Edits to a nanobody designed against a Persicobacter DUF2141 domain-containing protein

The target is a DUF2141 domain-containing protein from Persicobacter: MRTLITLILLSFACAAQAQSSLVVNVKGLSGPEGKVLFALFSTEEGFPKEWDKAYKQGNLSFSDGACRIVFDDLPEGTYAMMVAHDENDNGKIDTNFIGMPKEAVGISNYPKMGKPDFQKAKFTMNGQDKKTIEITVEKIFG

The starting nanobody, numbered sequentially and not by an antibody scheme, is: DVQLVESGGGLVQPGGSLRLSCAASESISDFWFMAWYRQGPGEQRELVAVIISDGGTGYADSVKGRFTISRDNAKNMVYLLMSNLRPEDTAVYYCNRGSSAPWGQGTQVTVSS

Structure prediction before any mutation:
């Protein structure tokens, strides 16, 4: 009984100390409605193009020209995030003749679009943080 | 904000060549890419050529094989070498680090016999 409770408390304590909350406000979306694609990377591996290597990826619909992405119970650590406005709702980022995004994209810590670099894009979640960040999307090619 | 100034346009005969220049007010080495656009009379602005920070280049089909984009990071310059010019290449040419305002004044290229 006491040993089981100690093991459960140790497991619970480790899990509880690893959890943070992140709110991402996506700005620069065109139109009142659409879908936002996102990838949250926890390491440099695959950043920014290989979304299957992201810690989390997904999509959200928006209906008021704004998109707010919430991550609850986020482990303590370093992250970087990409977002894209999926204007044609095909679940993909359409590309141009050189393989670069045609739709609006954004990167954490990038007030202006630039070469994706994990070290520049990264931000830290420290246990029990409640962090709000803003990511602005813009078209690379108009 | 970075300022970009286009130059090198002019009047040229079909089959001629011009070299456009784009001078940046700050280092372009941090830019993911630089691009040339053009806008013909009564037309929308279109992407013509792109150079990426790793040196990769891309071209619209209408100019492929005739235009060459290059950059000199030490001088903060981007170039567009245009060869074998045709009347349909007549446009105002703009450079940009993205696809958004502000746009420069551009440089006029006119190809006429």
């Amino acid at each position: 009984m006491r040993t089981l409770i100690t093991l459960i408390l140790l497991s619970f304590a480790c899990a509880a100390q690893a959890q943070s909350s992140l709110v991402v406000n996506v700005k620069g979306l065109s139109g009142p409605e659409g879908k936002v694609l996102f990838a949250l990377f926890s390491t440099e591996e695959g950043f920014p193009k290989e979304w299957d290597k992201a810690y989390k990826q997904g999509n959200l619909s928006f209906s008021d020209g704004a998109c707010r992405i919430v991550f609850d119970d986020l482990p303590e650590g370093t992250y970087a995030m990409m977002v894209a406005h999926d204007e044609n709702d095909n679940g993909k980022i359409d590309t141009n003749f050189i393989g670069m995004p045609k739709e609006a994209v954004g990167i954490s810590n990038y007030p202006k679009m630039g070469k994706p670099d994990f070290q520049k894009a990264k931000f830290t979640m420290n246990g029990q943080d409640k962090k709000t960040i803003e990511i602005t999307v813009e078209k690379i090619f108009g | 904000d970075v300022q970009l100034v286009e130059s090198g346009g002019g009047l040229v005969q079909p089959g001629g060549s011009l070299r456009l220049s784009c001078a940046a007010s700050e280092s372009i080495s941090d830019f993911w890419f630089m691009a040339w656009y053009r806008q013909g009379p009564g037309e929308q602005r279109e992407l013509v050529a792109v150079i990426i920070s790793d040196g990769g280049t891309g071209y619209a089909d209408s100019v492929k094989g005739r235009f060459t984009i290059s950059r000199d990071n030490a001088k903060n310059m981007v170039y567009l070498l245009m060869s074998n010019l045709r009347p349909e290449d007549t446009a105002v040419y703009y450079c940009n680090r993205g696809s958004s305002a502000p746009w420069g004044q551009g440089t006029q290229v006119t190809v006429s016999s």

All structures and binding outcomes described here are computed, not measured.

The first variant changes W to Q at position 32, in CDR1, and the prediction is reduced binding. In the starting design, W32 lies against target M100, M113, G114, K115, P116 and I140, whereas the Q32 variant cannot be placed on the target with confidence. A small, polar amide is probably a poor substitute for a broad indole ring on this largely nonpolar patch. The starting design remains the running best.

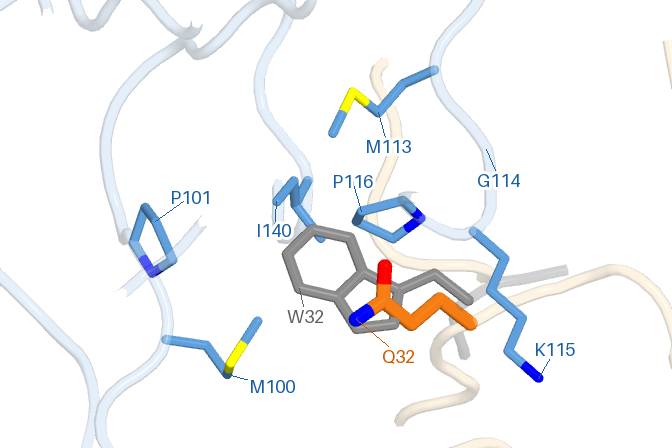
W to Q at position 32, with the old side chain in gray, the new one in orange and target residues, including M100, P116 and I140, in blue. Throughout, dashed lines are the polar contacts of just the one model drawn; only those that persist from model to model count as bonds in the text.

The change of G to D at position 58, in CDR2, is predicted to hurt binding. G58 only grazes target F97 and I98, and aspartate yields no reliable model of the complex. A charge may be unwelcome beside these hydrophobic residues, or the position may need glycine's small size and flexibility. The edit is dropped.

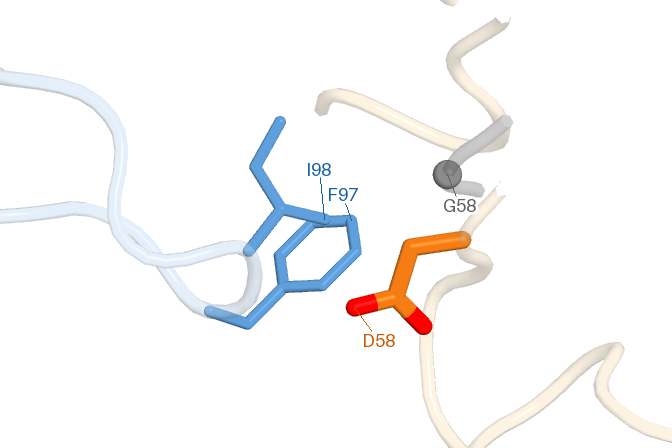
G to D at position 58, with target F97 and I98.

Our calculations indicate that W to F at position 32, together with G to M at position 58, disfavors complex formation. Both new side chains are hydrophobic, yet no dependable binding arrangement emerges. Phenylalanine may cover too little of the tryptophan's patch, or methionine may crowd the space near target F97 and I98. Neither edit is kept.

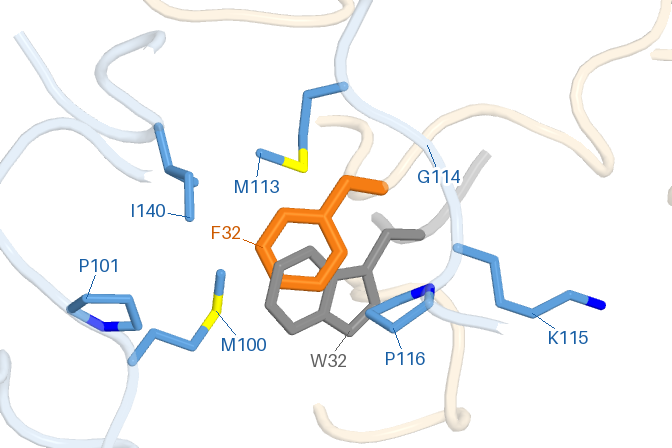
W to F at position 32, with target residues including M100, M113, P116 and I140.

For Y to V at position 59, in CDR2, the prediction is greatly enhanced binding. Both residues make only glancing contact with target F97, so the contacts do not explain the gain. The β-branched valine might favor a local backbone shape that suits the interface. This variant becomes the running best.

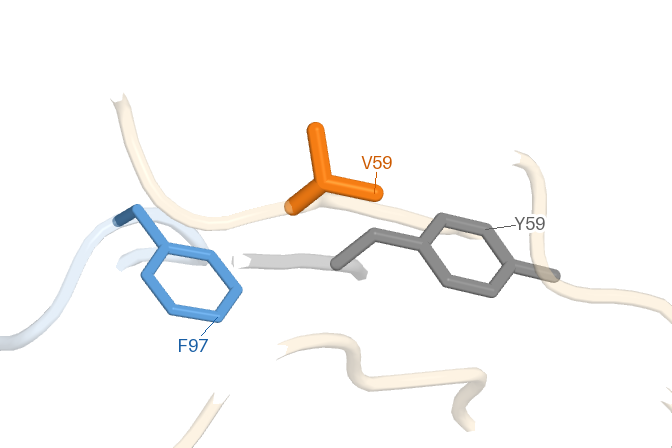
Y to V at position 59, with target F97.

Changing W to Y at position 32 and V to N at position 59 is predicted to hurt binding. Y32 still rests on target M100, G114, K115 and P116 but gives up M113 and I140, while N59, like valine, only skims target F97. Binder Y37 gains packing and a backbone hydrogen bond at target G142. The smaller ring's lost hydrophobic contacts are a plausible cost, although removing valine may also matter. The running best is unchanged.

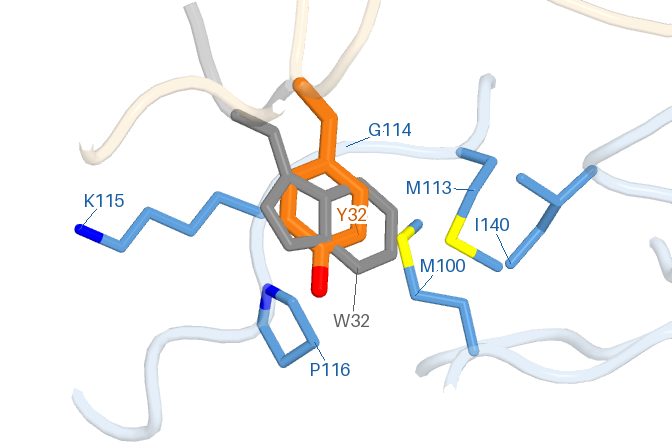
W to Y at position 32, with target residues including M100, M113 and I140.

Our calculations indicate that F to Y at position 33, in CDR1, is roughly neutral toward complex formation. F33 packs against target M100, I140 and F141. Y33 keeps the latter two and hydrogen-bonds to the I140 backbone, and binder Y37 gains a bond to the backbone of target G142. The new polar contacts may simply offset the lost M100 packing. The edit is not adopted.

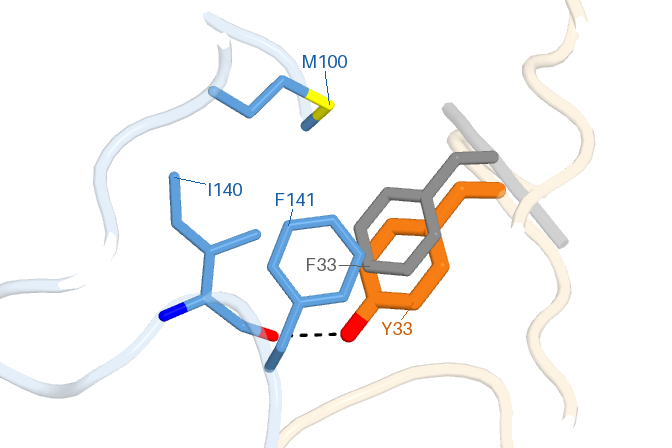
F to Y at position 33, with target M100, I140 and F141.

The next variant changes S to A at position 99, in CDR3, and the prediction is enhanced binding. Serine's hydrogen bond to the backbone of target K139 is lost, but the backbone-to-backbone bond with target I140 persists, and packing spreads from I140 to K139 and F141 as well. Binder Y37 also settles against target G142 and bonds to its backbone. A methyl group seems to suit this hydrophobic stretch better than a hydroxyl that must shed water. A99 joins V59 in the running best.

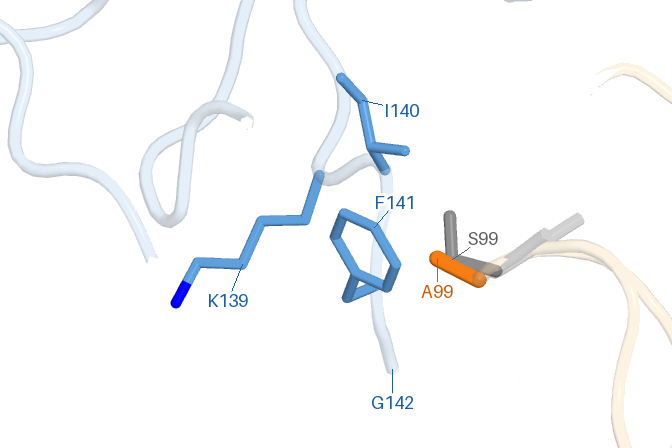
S to A at position 99, with target K139, I140, F141 and G142.

On this new background, the change of F to Y at position 33 is predicted to be about neutral for binding. Tyrosine again trades contact with target M100 for a hydrogen bond to the backbone of target I140, and binder L47 loses its contact with target N96. The exchange appears even, and the running best keeps F33.

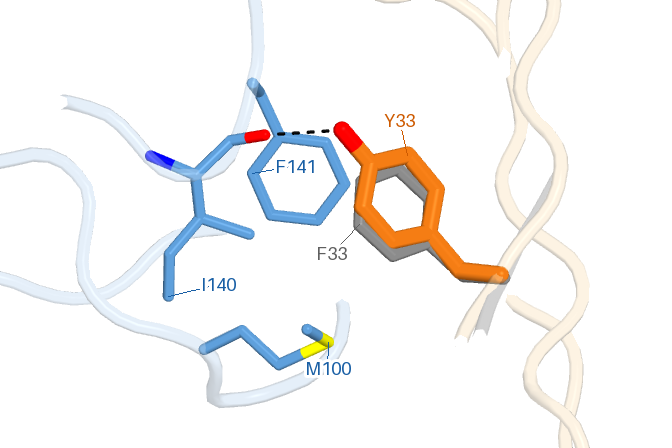
F to Y at position 33, shown beside target M100, I140 and F141.

Our calculations indicate that S to R at position 53, in CDR2, has little effect on complex formation. A hydrogen bond to target K115 gives way to a positive charge near that lysine. Binder Y37 leaves target G142 to bond with the F141 backbone, and binder L47 parts from target N96. Solvent and the flexibility of both long side chains may soften the expected repulsion. The edit is set aside.

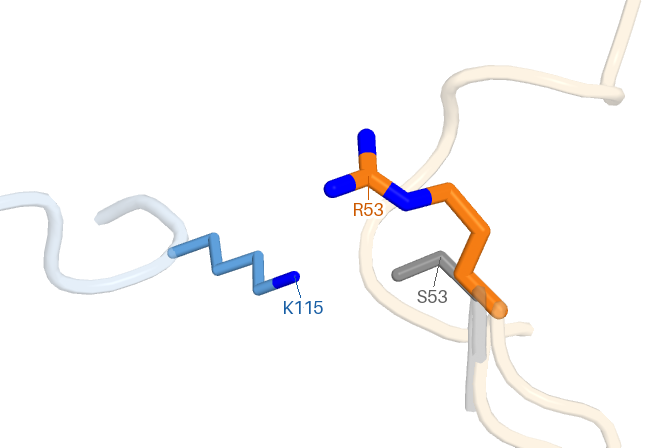
S to R at position 53, with target K115.

For G to D at position 58 combined with V to Y at position 59, the prediction is greatly reduced binding. D58 now presses against target F97, and Y59 makes no lasting target contact. Binder Y37 again shifts from target G142 to F141, and binder L47 loses target N96. A carboxylate against a phenyl ring is probably a poor match, but the variant also undoes the favorable valine edit, so both changes may contribute. Neither is retained.

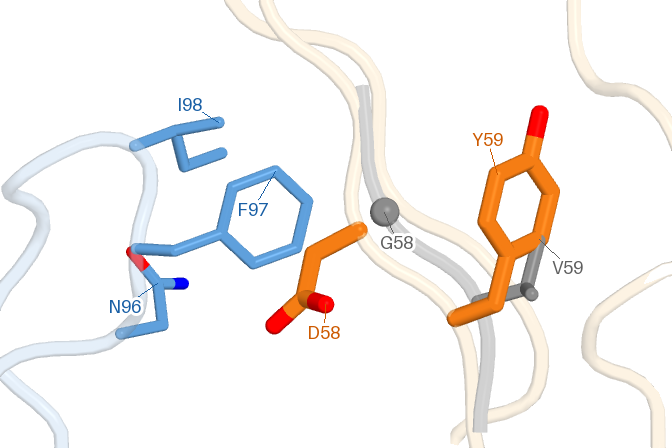
G to D at position 58 and V to Y at position 59, with target N96, F97 and I98 and the old binder superimposed on the new pose.

Changing F to E at position 33 and G to L at position 58 is predicted to hurt binding severely. No trustworthy complex is obtained, so the new contacts are unknown. Glutamate would put a charge where a ring met target M100, I140 and F141, and leucine would add bulk near target F97 and I98. Either could be responsible, and both are discarded.

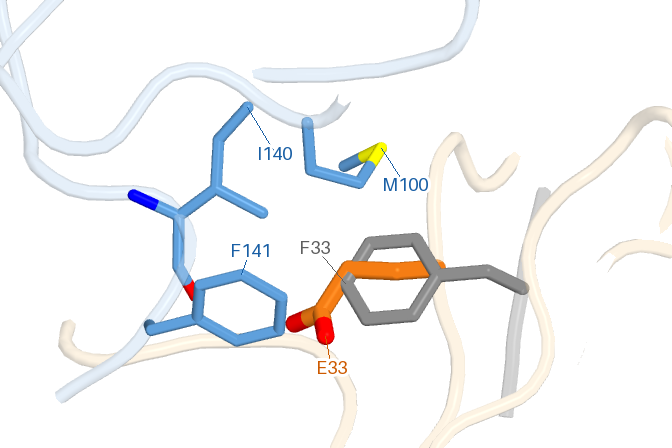
F to E at position 33, with target M100, I140 and F141.

Our calculations indicate that G to Q at position 58 strongly disfavors complex formation. With glutamine in place of the glycine bordering target F97 and I98, the binder's placement becomes uncertain. Because glutamine is uncharged, limited room or a backbone preference for glycine fits the results here better than charge alone. G58 stays.

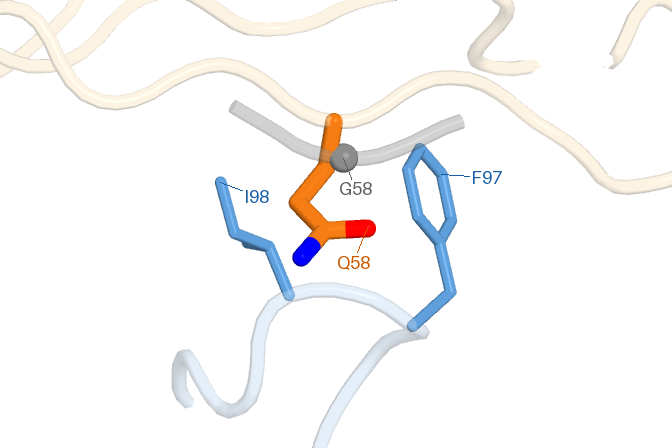
G to Q at position 58, with target F97 and I98.

For W to Q at position 32 with V to D at position 59, the prediction is much weaker binding. Q32 retains target M100, G114, K115 and P116 but misses M113 and I140, as tyrosine did, and position 59 still only brushes target F97. Binder Y37 and L47 lose target G142 and N96, respectively. Reduced hydrophobic coverage probably contributes, though it cannot be separated from the loss of valine. The running best stands.

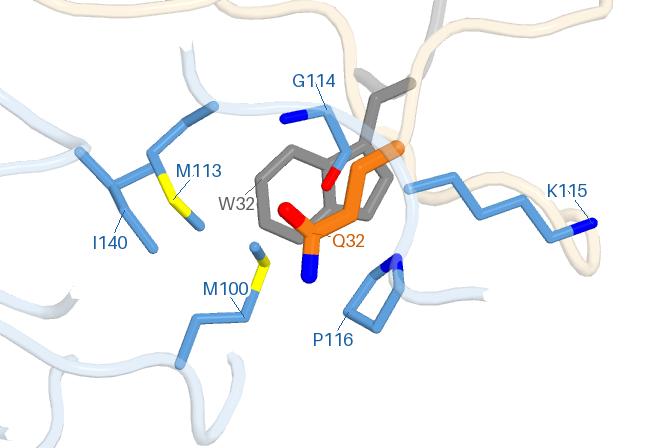
W to Q at position 32, with target residues including M100, M113, P116 and I140.

The change of V to Y at position 59, paired with A to G at position 101 in CDR3, is predicted to hurt binding greatly. Position 59 stays in marginal contact with target F97, and neither residue at 101 engages the target steadily, so the contacts offer no explanation. The result agrees with the earlier preference for valine, although glycine could also loosen CDR3. Both edits are dropped.

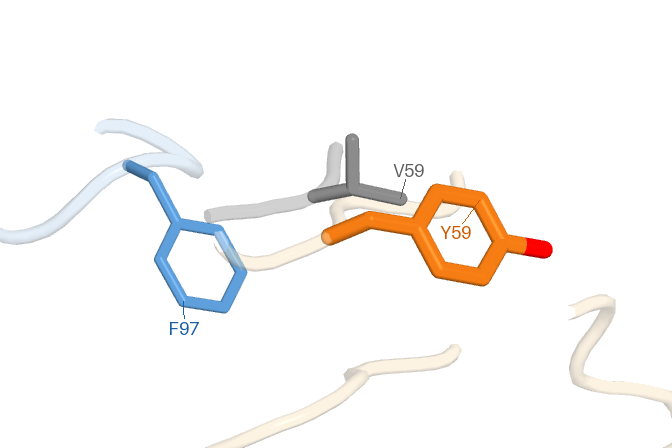
V to Y at position 59, with target F97.

Our calculations indicate that T to M at position 57, in CDR2, is essentially neutral toward complex formation. Methionine, like threonine, hardly reaches target I98, and binder L47 loses target N96. Extra hydrophobic length apparently adds little at this edge of the interface, and T57 is kept.

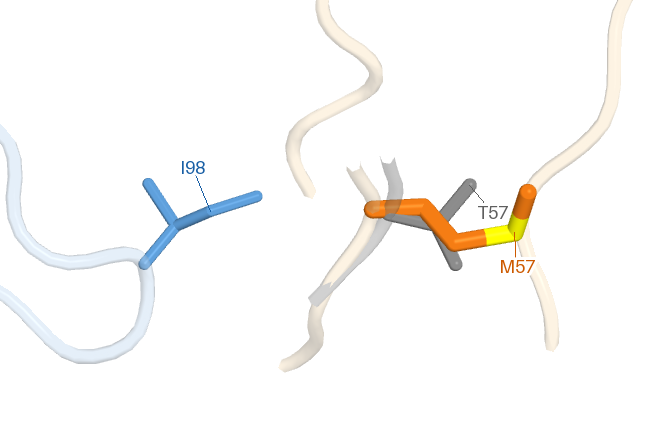
T to M at position 57, with target I98.

For F to Y at position 33 together with G to K at position 98, in CDR3, the prediction is enhanced binding. Y33 again releases target M100, lies against I140 and F141, and bonds to the I140 backbone. K98, like glycine, makes only faint contact with target I140. Since Y33 alone was neutral on this background, the gain seems to need K98, either by itself or in concert with tyrosine, though the contacts do not show why. Both edits are carried forward.

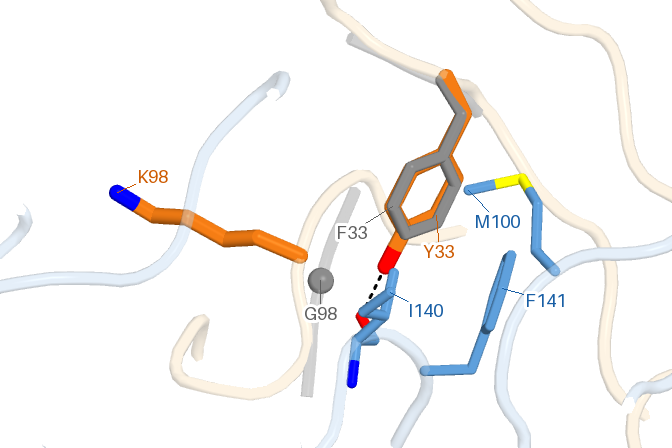
F to Y at position 33 and G to K at position 98, with target M100, I140 and F141.

The best design overall carries Y33, V59, K98 and A99, has a confidently modelled interface, and is predicted to bind far better than the starting nanobody: DVQLVESGGGLVQPGGSLRLSCAASESISDFWYMAWYRQGPGEQRELVAVIISDGGTGVADSVKGRFTISRDNAKNMVYLLMSNLRPEDTAVYYCNRKASAPWGQGTQVTVSS

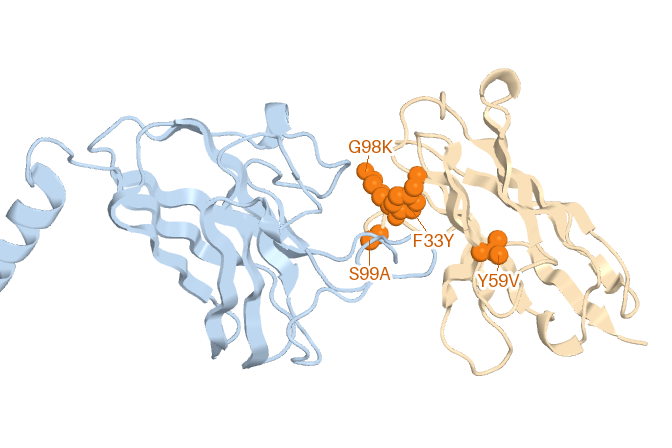
The whole final complex, with the target in pale blue, the binder in pale orange and the side chains that differ from the start as orange spheres.

The predictions favor a binder that covers the target's hydrophobic loop residues and hydrogen-bonds to the backbone at the end of its chain. Position 32 is best served by tryptophan, which spans target M100, M113 to P116 and I140. Position 33 suits an aromatic ring, F or Y, against target I140 and F141, and position 99 favors alanine over serine while its backbone pairs with target I140. In the final model, binder L47, V50, I52 and A60 supply nonpolar packing across target F97, I98, M100 and F141. Binder Y37 and W103 meet target G142, and binder S53 makes an apparently dispensable bond to target K115.

Positions with little direct contact also matter, as the predictions favor glycine at 58, valine at 59 and, alongside Y33, lysine at 98. They argue against adding a side chain at 58, shrinking the one at 32 or restoring tyrosine at 59. Less certainly, because these edits came only in pairs, they also disfavor an acid at 33 and asparagine or aspartate at 59.